The target is the endonuclease domain of Para-Rep C6, a CRESS-DNA virus Rep protein from Subterranean clover stunt C6 alphasatellite.

Target sequence: TRQSTSWVFTLNFEGEIPILPFNESVQYACWQHERVGHDHLQGFIQFKSRNTTLRQAKYIFNGLNPHLEIARDVEKAQLYAMKEDSRVAGPWEYGLF

The site centres on a strand near the target's C-terminus, together with neighbouring strands, loops and a helix. The binder is an antibody Fv.

Starting design: VH: QVQLQQSGPRLVRPSQTLSLTCAISGDSISASSRWWSWIRQSPSRGLEWLGRTRVRLSGTNEYAVSVKSRITVNPDTSRNQFTLQLNSVTPEDTALYYCARDITSGPDDNFDYWGQGTLVTVSS VL: QSALTQPASVSGSPGQSITISCTGTSSDVSGLYAVTWYQQHPDKAPKVLLYYVNKRASGVSSRFSGSKSGNTASLTISGLQAEDQADYHCSSWADAVEYVFGGGTKLTVL

Here is the predicted structure of the unmutated complex.
């Protein structure tokens, strides 16, 4: 079973930028609006629980249906979520790392 | 309690550089979900955001288009402070200058703590 | 001129409700996510009232509320009190990397 404190997410969208419904289970997150052919949010999320499953991680997004991958290097994942070459808006942060 | 304390000269001659310092207590300049901004206020233009710095990770600065060619915001992590440098000032740069903590939650920003303000006059 | 338009002044009597508007041009108010409102008393720095359109900052009375519709954000003050007499500023990110403030609204309590 895939479990991790830290994940990388990609959330495709059309129209207005989705409001991410993060709550007290999230320790920290950072993301930005990117466009490479299509609009998406590219981000990093760290949960307070060390054993968050894929299902639990997707649940926090409250039906927004992101693609999630375990972050293997939390510093590189954060920097990737803040890369400038495809940025339209952001980066944004939530919580305390 | 977070407190921002400003210092710097109040009179600057045209063509010179305006320099102000903002010292932070009760918080770390390197903390997540924070940017550190300079804002000015004048009767003719109201409140005007000038620029900001984020120290955490690899750091970055963002500047308002109107001043981008003349502005630098420098963090100093060892002193827990940040500075504004605005080059080649004119009398139009006369204003009340504030530093502020830019606390972020998602794409929303709010300036929740402000320095005391420094009225800078640019004249010959 | 500011990219966010506010009325220059509004007035009300104690106990009344008043609304201050903040209207963007082009994509300014329809930018990223939200609008922030600040209260500024004479000779004081601005103080955040609402952020994220309608979320109250710590210690801010529930008499202050906010909303957004299209390119217009609104600050409503109910039960108007003498201490509410101040300048009110809205702000938002523009499409460019520009944080912008409205021109400000002077509220007079009669």
């Amino acid at each position: 079973t895939r479990q991790s404190t830290s994940w990388v997410f990609t959330l495709n969208f059309e129209g207005e930028i989705p409001i991410l419904p993060f709550n007290e289970s999230v320790q920290y997150a950072c993301w930005q609006h990117e466009r490479v052919g299509h609009d998406h949010l590219q981000g990093f999320i760290q949960f307070k629980s060390r054993n968050t499953t894929l299902r639990q991680a997707k649940y926090i997004f409250n039906g927004l249906n992101p693609h999630l991958e375990i972050a293997r290097d939390v510093e590189k994942a954060q920097l990737y979520a803040m890369k400038e070459d495809s940025r339209v808006a952001g980066p944004w942060e939530y919580g305390l790392f | 309690q977070v407190q921002l304390q400003q210092s710097g000269p109040r009179l600057v001659r045209p063509s010179q550089t305006l320099s102000l310092t903002c010292a932070i207590s009760g918080d770390s300049i390197s903390a997540s979900s924070r940017w550190w901004s300079w804002i000015r206020q004048s009767p003719s233009r109201g409140l005007e955001w000038l620029g900001r710095t984020r120290v955490r990770l690899s750091g970055t600065n963002e500047y308002a288009v109107s001043v981008k060619s003349r502005i630098t915001v420098n963090p100093d992590t060892s002193r827990n402070q940040f500075t504004l440098q605005l080059n080649s000032v004119t009398p139009e740069d006369t204003a009340l200058y504030y530093c502020a903590r830019d606390i972020t939650s998602g794409p929303d920003d709010n300036f929740d703590y402000w320095g005391q303000g420094t009225l800078v006059t640019v004249s010959s | 001129q500011s990219a966010l338009t506010q009325p220059a002044s509004v007035s009300g009597s104690p106990g009344q409700s008043i609304t201050i508007s903040c209207t963007g041009t082009s994509s300014d108010v329809s930018g990223l996510y939200a609008v922030t409102w600040y209260q500024q008393h004479p000779d004081k720095a601005p103080k955040v009232l609402l952020y994220y359109v309608n979320k109250r900052a710590s210690g801010v009375s529930s008499r202050f509320s906010g909303s957004k519709s299209g390119n217009t954000a609104s600050l409503t003050i109910s039960g108007l009190q003498a201490e509410d007499q101040a300048d009110y500023h809205c702000s938002s990110w523009a499409d460019a990397v520009e944080y912008v403030f409205g021109g400000g609204t002077k509220l007079t309590v009669l």

All structures and binding effects described here are computed, and none is measured in the laboratory. Numbering runs sequentially along each chain. Binder residues are marked VH or VL, and unmarked residues belong to the target. Each trial is compared with the current lead, initially the starting design.

## Trial 1: VH 57, 104 and VL 32

VH takes L to Y at position 57 and T to R at 104, and VL takes L to Y at 32. VH L57 packs against Q78 and M82, VH T104 grazes E93, and VL L32 has no lasting contact. The variant is predicted to bind far more weakly. It cannot be placed reliably on the target, so the cause remains open.

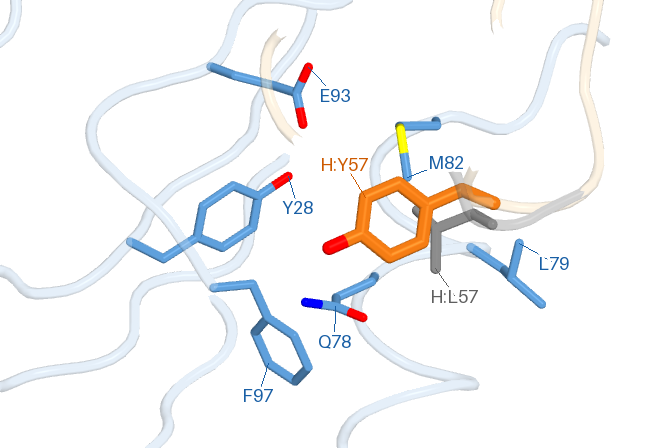
VH L to Y at 57 near Q78 and M82, with the old side chain gray, the new one orange and target residues blue. These views use one predicted model apiece and draw its polar contacts as dashes; the text follows the consensus of the predictions, so the two can differ.

## Trial 2: VH 56, 58, 104

The VH substitutions are R to Y at position 56, S to I at 58 and T to K at 104. VH R56 hydrogen-bonds to Y28 and Q78, rests against Y28 and F97, and forms a salt bridge with E93. The serine skims L79, and the threonine E93.

The combination is predicted to be neutral and is not kept. The tyrosine retains Q78 and F97, the isoleucine meets L79, the lysine lies against W92 and E93, and VH R54 now pairs with E93. These gains may offset the lost arginine contacts.

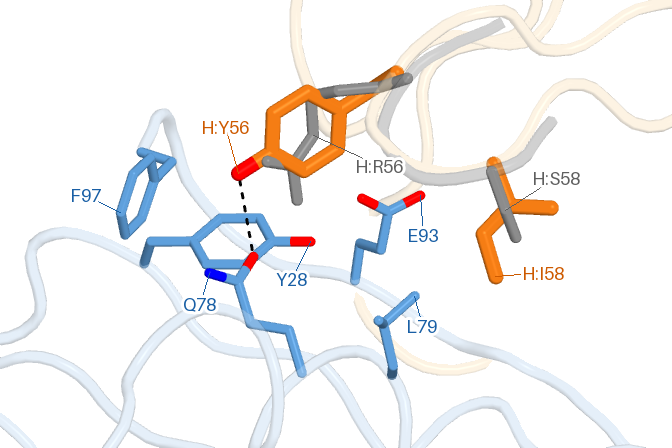
VH R to Y at 56 and S to I at 58, with Q78, L79 and F97.

## Trial 3: VH 34

R to N at position 34 replaces a VH arginine that only brushes E93 and L96. The variant scores far below the current lead. No dependable binding geometry emerges, and those faint contacts do not explain so large a loss.

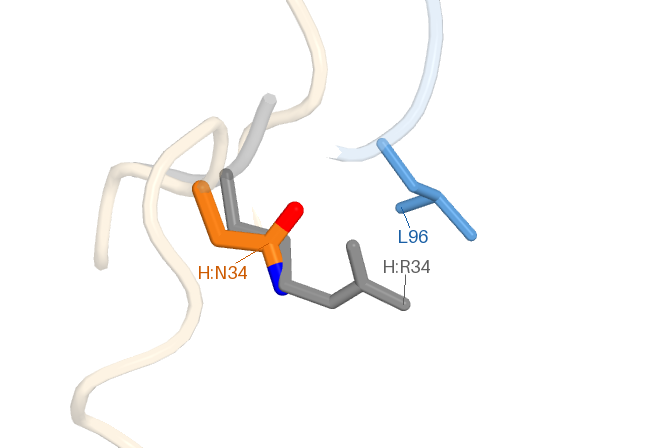
VH R to N at 34 near L96, overlaid on the earlier pose.

## Trial 4: VH 32, 54, 56

VH receives S to I at position 32, R to V at 54 and R to S at 56. VH S32 touches Y28 and hydrogen-bonds to the F97 backbone, VH R54 leans on M82, and VH R56 links Y28, Q78 and E93. Predicted binding is much weaker. The arrangement is uncertain, though losing several polar interactions together is a plausible cause.

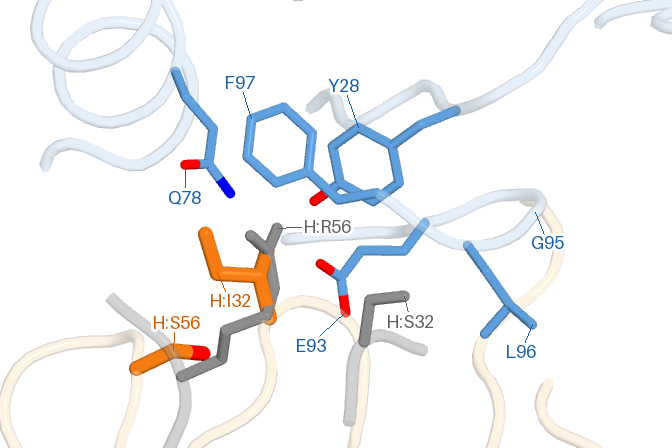
VH S to I at 32 and R to S at 56, with Y28, E93 and F97.

## Trial 5: VH 32

S to F at position 32 alters only the VH serine beside Y28 and F97. The substitution is predicted to be strongly deleterious. New contacts cannot be assigned, but phenylalanine lacks the hydrogen-bonding hydroxyl and may be too bulky here.

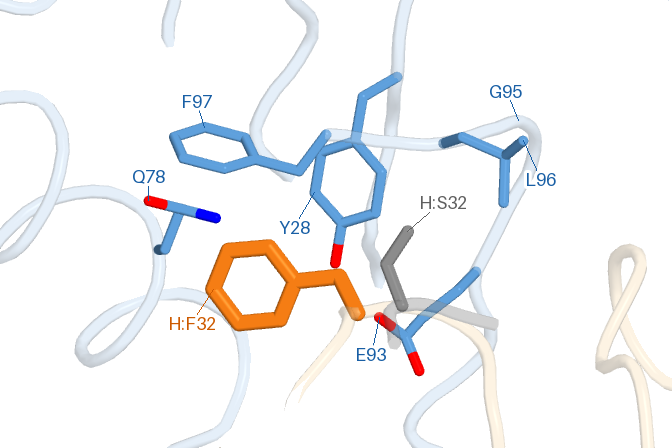
VH S to F at 32, with Y28, G95 and F97.

## Trial 6: VH 104, 106, 107

CDR-H3 takes T to S at position 104, G to N at 106 and P to G at 107. VH T104 grazes E93, VH G106 bonds to it backbone to backbone, and VH P107 sits against W92. The design scores far below the current lead and has no reliable placement. Glycine and proline strongly influence backbone shape, so the loop may no longer match the target strand.

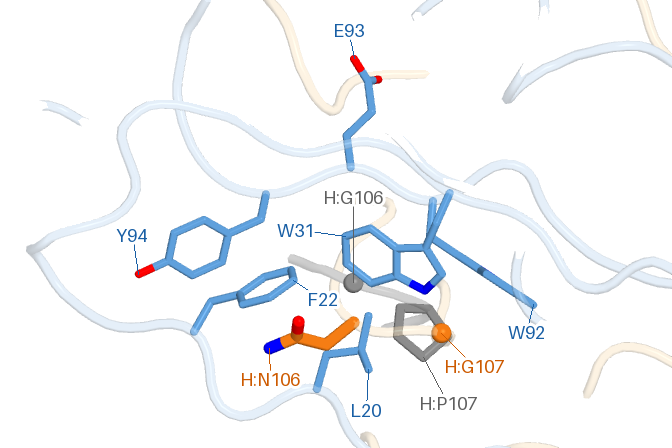
VH G to N at 106 and P to G at 107, with W92 and E93.

## Trial 7: VH 54, 107 and VL 32

R to I at position 54 and P to D at 107 in VH accompany L to I at 32 in VL. The arginine contacts M82, the proline W92, and the leucine nothing consistently. The modelled interface deteriorates sharply, leaving no trustworthy pose. A carboxylate may suit W92 poorly, but its effect is not isolated.

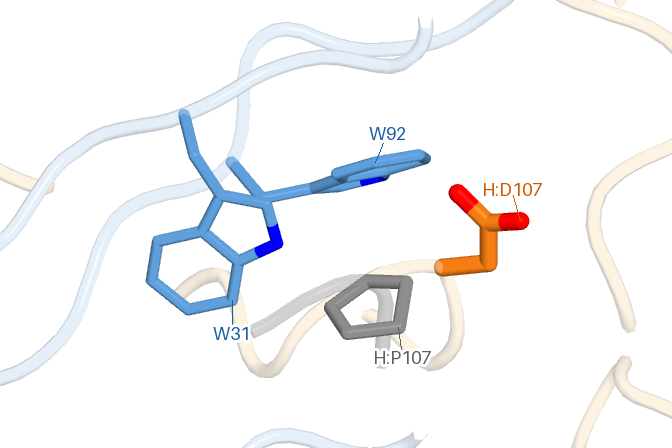
VH P to D at 107 near W31 and W92, overlaid on the earlier pose.

## Trial 8: VH 54, 56, 105

VH takes R to I at position 54, R to Y at 56 and S to N at 105. VH R54 touches M82, VH R56 engages Y28, Q78, E93 and F97, and VH S105 skims E93 and Y94. The variant is predicted to bind far more weakly, and its contacts are unresolved. Unlike in trial 2, neither arginine remains to pair with E93, which may matter.

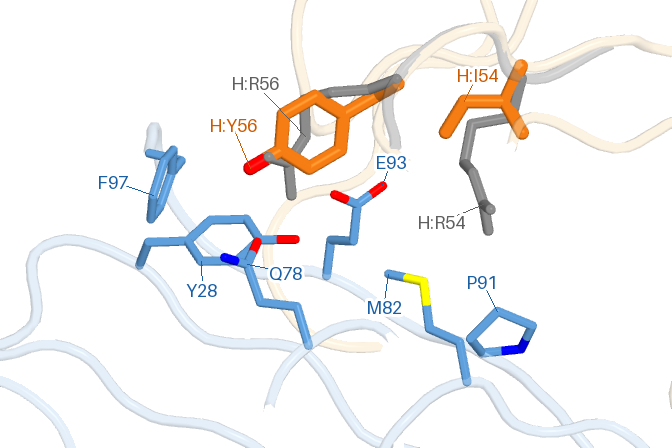
VH R to Y at 56 and R to I at 54 near Y28, M82 and E93, overlaid on the earlier pose.

## Trial 9: VH 58, 108 and VL 95

VH receives S to N at position 58 and D to R at 108, and VL receives D to G at 95. The serine brushes L79, while neither aspartate has a steady target partner. The variant is predicted to bind more tightly and becomes the current lead, carrying all three substitutions forward.

VH N58 hydrogen-bonds to E75, VH R108 grazes W92, and VL G95 skims R87 and V88. The binder shifts, and VH T104 gains a backbone bond with E93. In exchange, VH S32 loses its hold on Y28 and F97, VH S33 loses its bond to G95, and VH R52 and VH E62 approach the like-charged R87 and E84. Asparagine's longer reach and the removal of negative charges may both help, but no single substitution can take the credit.

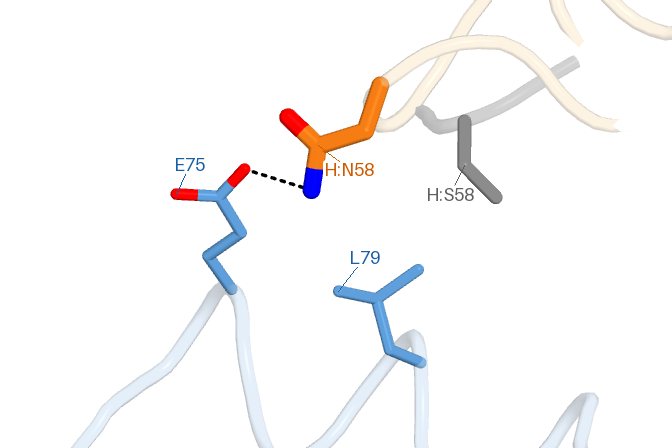
VH S to N at 58, with E75 and L79.

## Trial 10: VH 32

S to I at position 32 replaces a VH serine that now lightly touches E93, G95 and L96. The result scores far below the current lead, even though isoleucine packs against Y28, E93 and L96. As with phenylalanine, a larger nonpolar group probably fits poorly so near the target backbone.

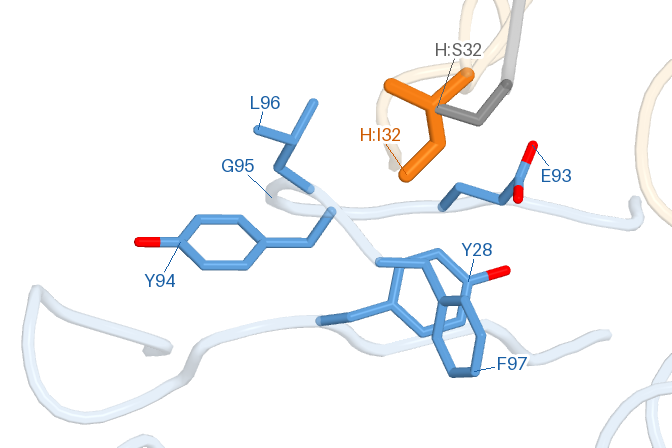
VH S to I at 32, with Y28, E93 and L96.

## Trial 11: VL 95

G to Y at position 95 adds a ring where the VL glycine skims R87 and V88. The modelled interface deteriorates. Tyrosine only grazes V88, suggesting that it costs closeness or flexibility without adding useful packing.

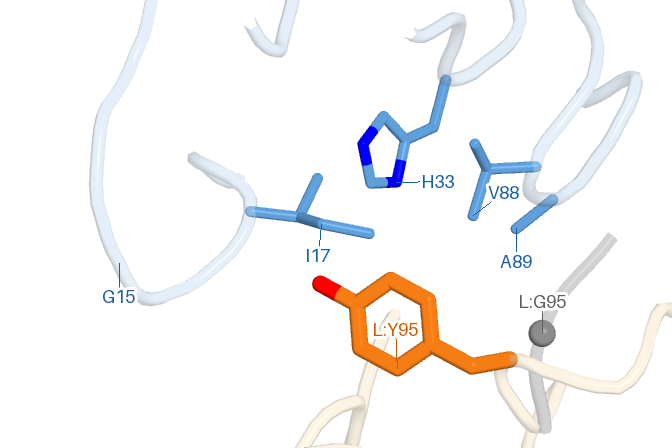
VL G to Y at 95 near V88 and A89, with the old binder overlaid on the new pose.

## Trial 12: VL 96

A to Y at position 96 enlarges a VL residue that rests on E84 and bonds through its backbone to R87. This is predicted to be deleterious. Only a faint contact with R87 remains, so the ring probably holds the loop away.

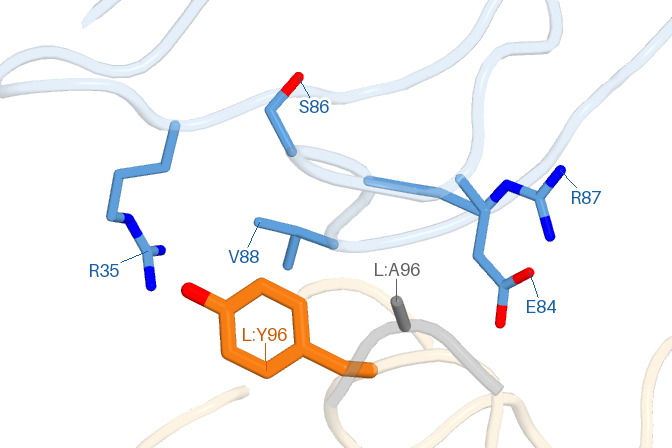
VL A to Y at 96, with E84 and R87.

## Trial 13: VH 54

R to L at position 54 exchanges the VH side chain lying against M82. The variant is predicted to bind more weakly. Leucine still meets M82, but VH N58 loses its bond to E75. Arginine's length or charge seems to matter beyond packing, consistent with the valine and isoleucine variants.

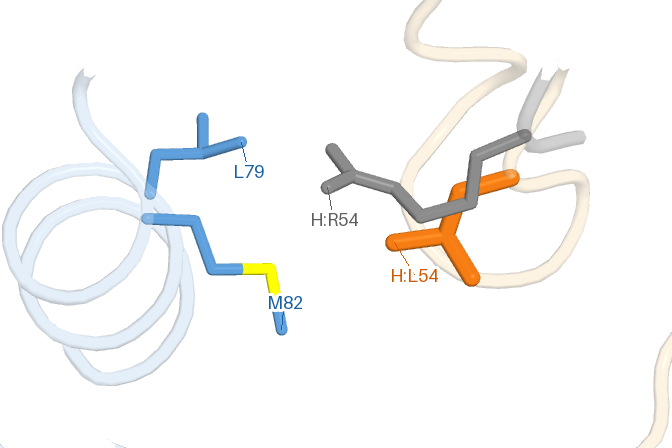
VH R to L at 54, with L79 and M82.

## Trial 14: VH 32, 52, 108

VH takes S to P at position 32, R to L at 52 and R to L at 108. The serine brushes E93, G95 and L96, VH R52 lies near R87, and VH R108 grazes W92. The combination scores far below the current lead.

Proline meets L96, VH L108 meets I19, and VH L52 has no steady partner. The binder moves, losing contacts with Q78 and E75 and bringing VH R54 near R87. Charge repulsion thus seems merely relocated, while the hold on the helix loosens.

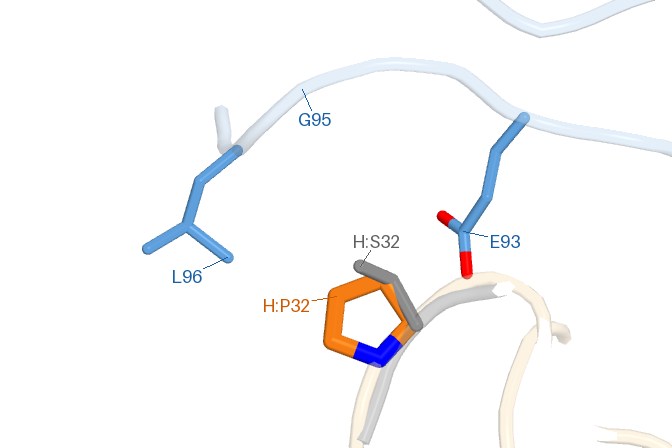
VH S to P at 32 near E93, G95 and L96, with the old binder overlaid on the new pose.

## Trial 15: VH 35 and VL 34, 96

W to V at position 35 in VH joins A to Y at 34 and A to E at 96 in VL. VH W35 covers P91, VL A34 has no stable contact, and VL A96 engages E84 and R87. The set is predicted to be strongly deleterious.

In a shifted pose, the tyrosine packs against I17, H33, A89 and W92 and hydrogen-bonds to H33. However, the valine loses P91 and the glutamate only brushes R87, and these losses may outweigh the gains.

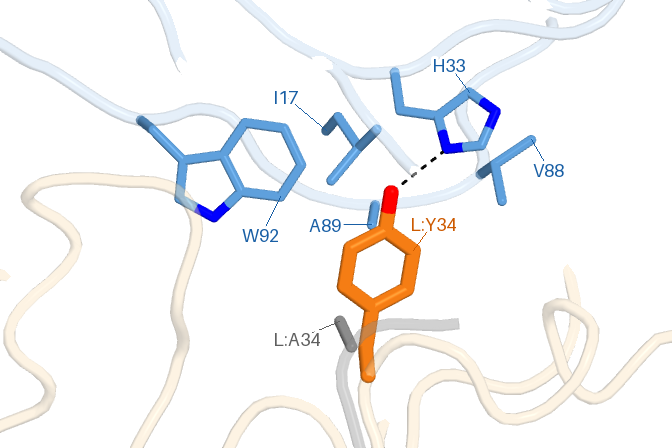
VL A to Y at 34, with I17, H33, A89 and W92.

## Trial 16: VL 34

A to I at position 34 enlarges the VL alanine that lacks a steady target contact. The modelled interface improves, and this variant becomes the current lead. Isoleucine reaches I17 and W92, probably burying hydrophobic surface that alanine is too short to cover.

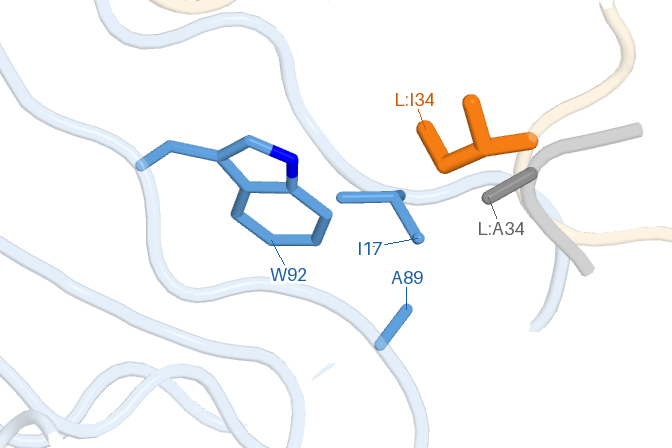
VL A to I at 34, with I17, A89 and W92.

## Trial 17: VH 56 and VL 33, 95

VH takes R to E at position 56, while VL takes Y to W at 33 and G to V at 95. The arginine links Y28, Q78 and E93, the tyrosine rests on I17 and H33, and the glycine skims R87 and V88. Predicted binding is far weaker.

Tryptophan keeps the tyrosine's partners, but glutamate only grazes F97, valine only grazes R87, and VL A96 leaves E84. Reversing the charge near E93 is a likely contributor, although VH R54 picks up the salt bridge.

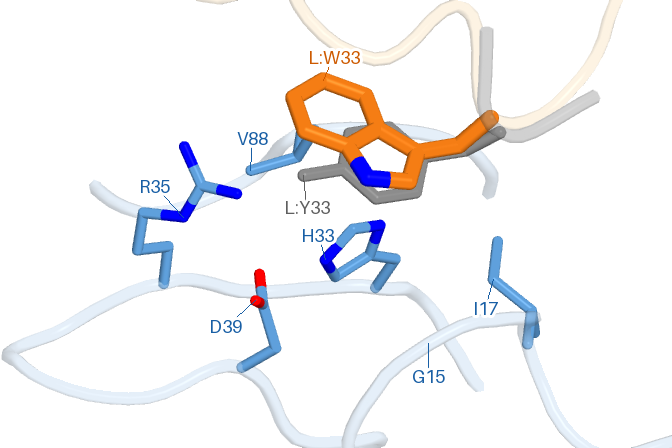
VL Y to W at 33, with I17 and H33.

## Trial 18: VH 35

W to Y at position 35 shrinks the VH ring that covers P91. The variant scores below the current lead. Tyrosine hydrogen-bonds to E93 but gives up P91, and VL A96 loses its packing against E84. The new bond apparently cannot replace tryptophan's broad surface.

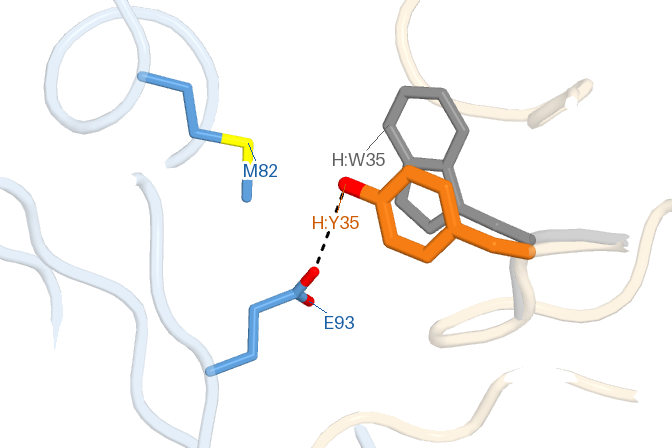
VH W to Y at 35 near M82 and E93, with the old binder overlaid on the new pose.

## What the predictions favor

The best design is that of trial 16, with VH N58, VH R108, VL I34 and VL G95. It scores far above the start, and its interface is predicted with moderate confidence.

Final design: VH: QVQLQQSGPRLVRPSQTLSLTCAISGDSISASSRWWSWIRQSPSRGLEWLGRTRVRLNGTNEYAVSVKSRITVNPDTSRNQFTLQLNSVTPEDTALYYCARDITSGPRDNFDYWGQGTLVTVSS VL: QSALTQPASVSGSPGQSITISCTGTSSDVSGLYIVTWYQQHPDKAPKVLLYYVNKRASGVSSRFSGSKSGNTASLTISGLQAEDQADYHCSSWAGAVEYVFGGGTKLTVL

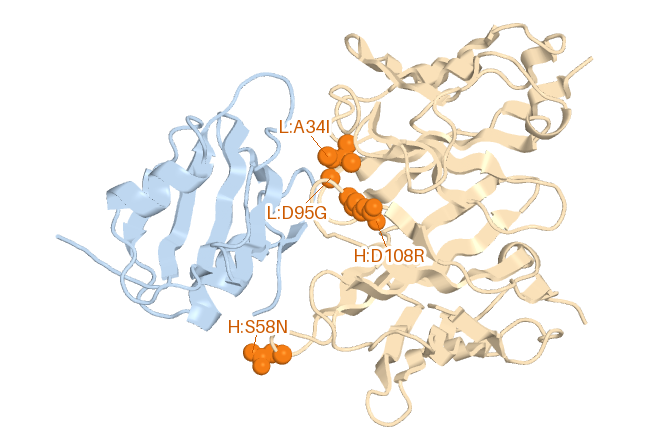
The final complex, with the target pale blue, the binder pale orange and side chains that differ from the start as orange spheres.

The predictions favor a binder that pairs with the backbone of E93, here through VH T104 and VH G106, and covers the nonpolar surface nearby. That means a medium-sized hydrophobic residue at VL 34 against I17 and W92, and tryptophan at VH 35 over P91.

Along the helix, they favor arginine at VH 54 against M82, with VH L57 packing alongside and VH N58 reaching E75. Arginine at VH 56 links Y28, Q78 and E93, though tyrosine is tolerated in one combination. The evidence for VH 56 to 58 and CDR-H3 comes only from combined substitutions. Arginine is also preferred to asparagine at VH 34, for unclear reasons.

Close approaches are best left to small residues: serine at VH 32, glycine at VL 95 and alanine at VL 96. The predictions argue against adding bulk at those positions, putting aliphatic residues at VH 54 and, more tentatively, placing an acid at VH 56 or replacing the glycine and proline of CDR-H3.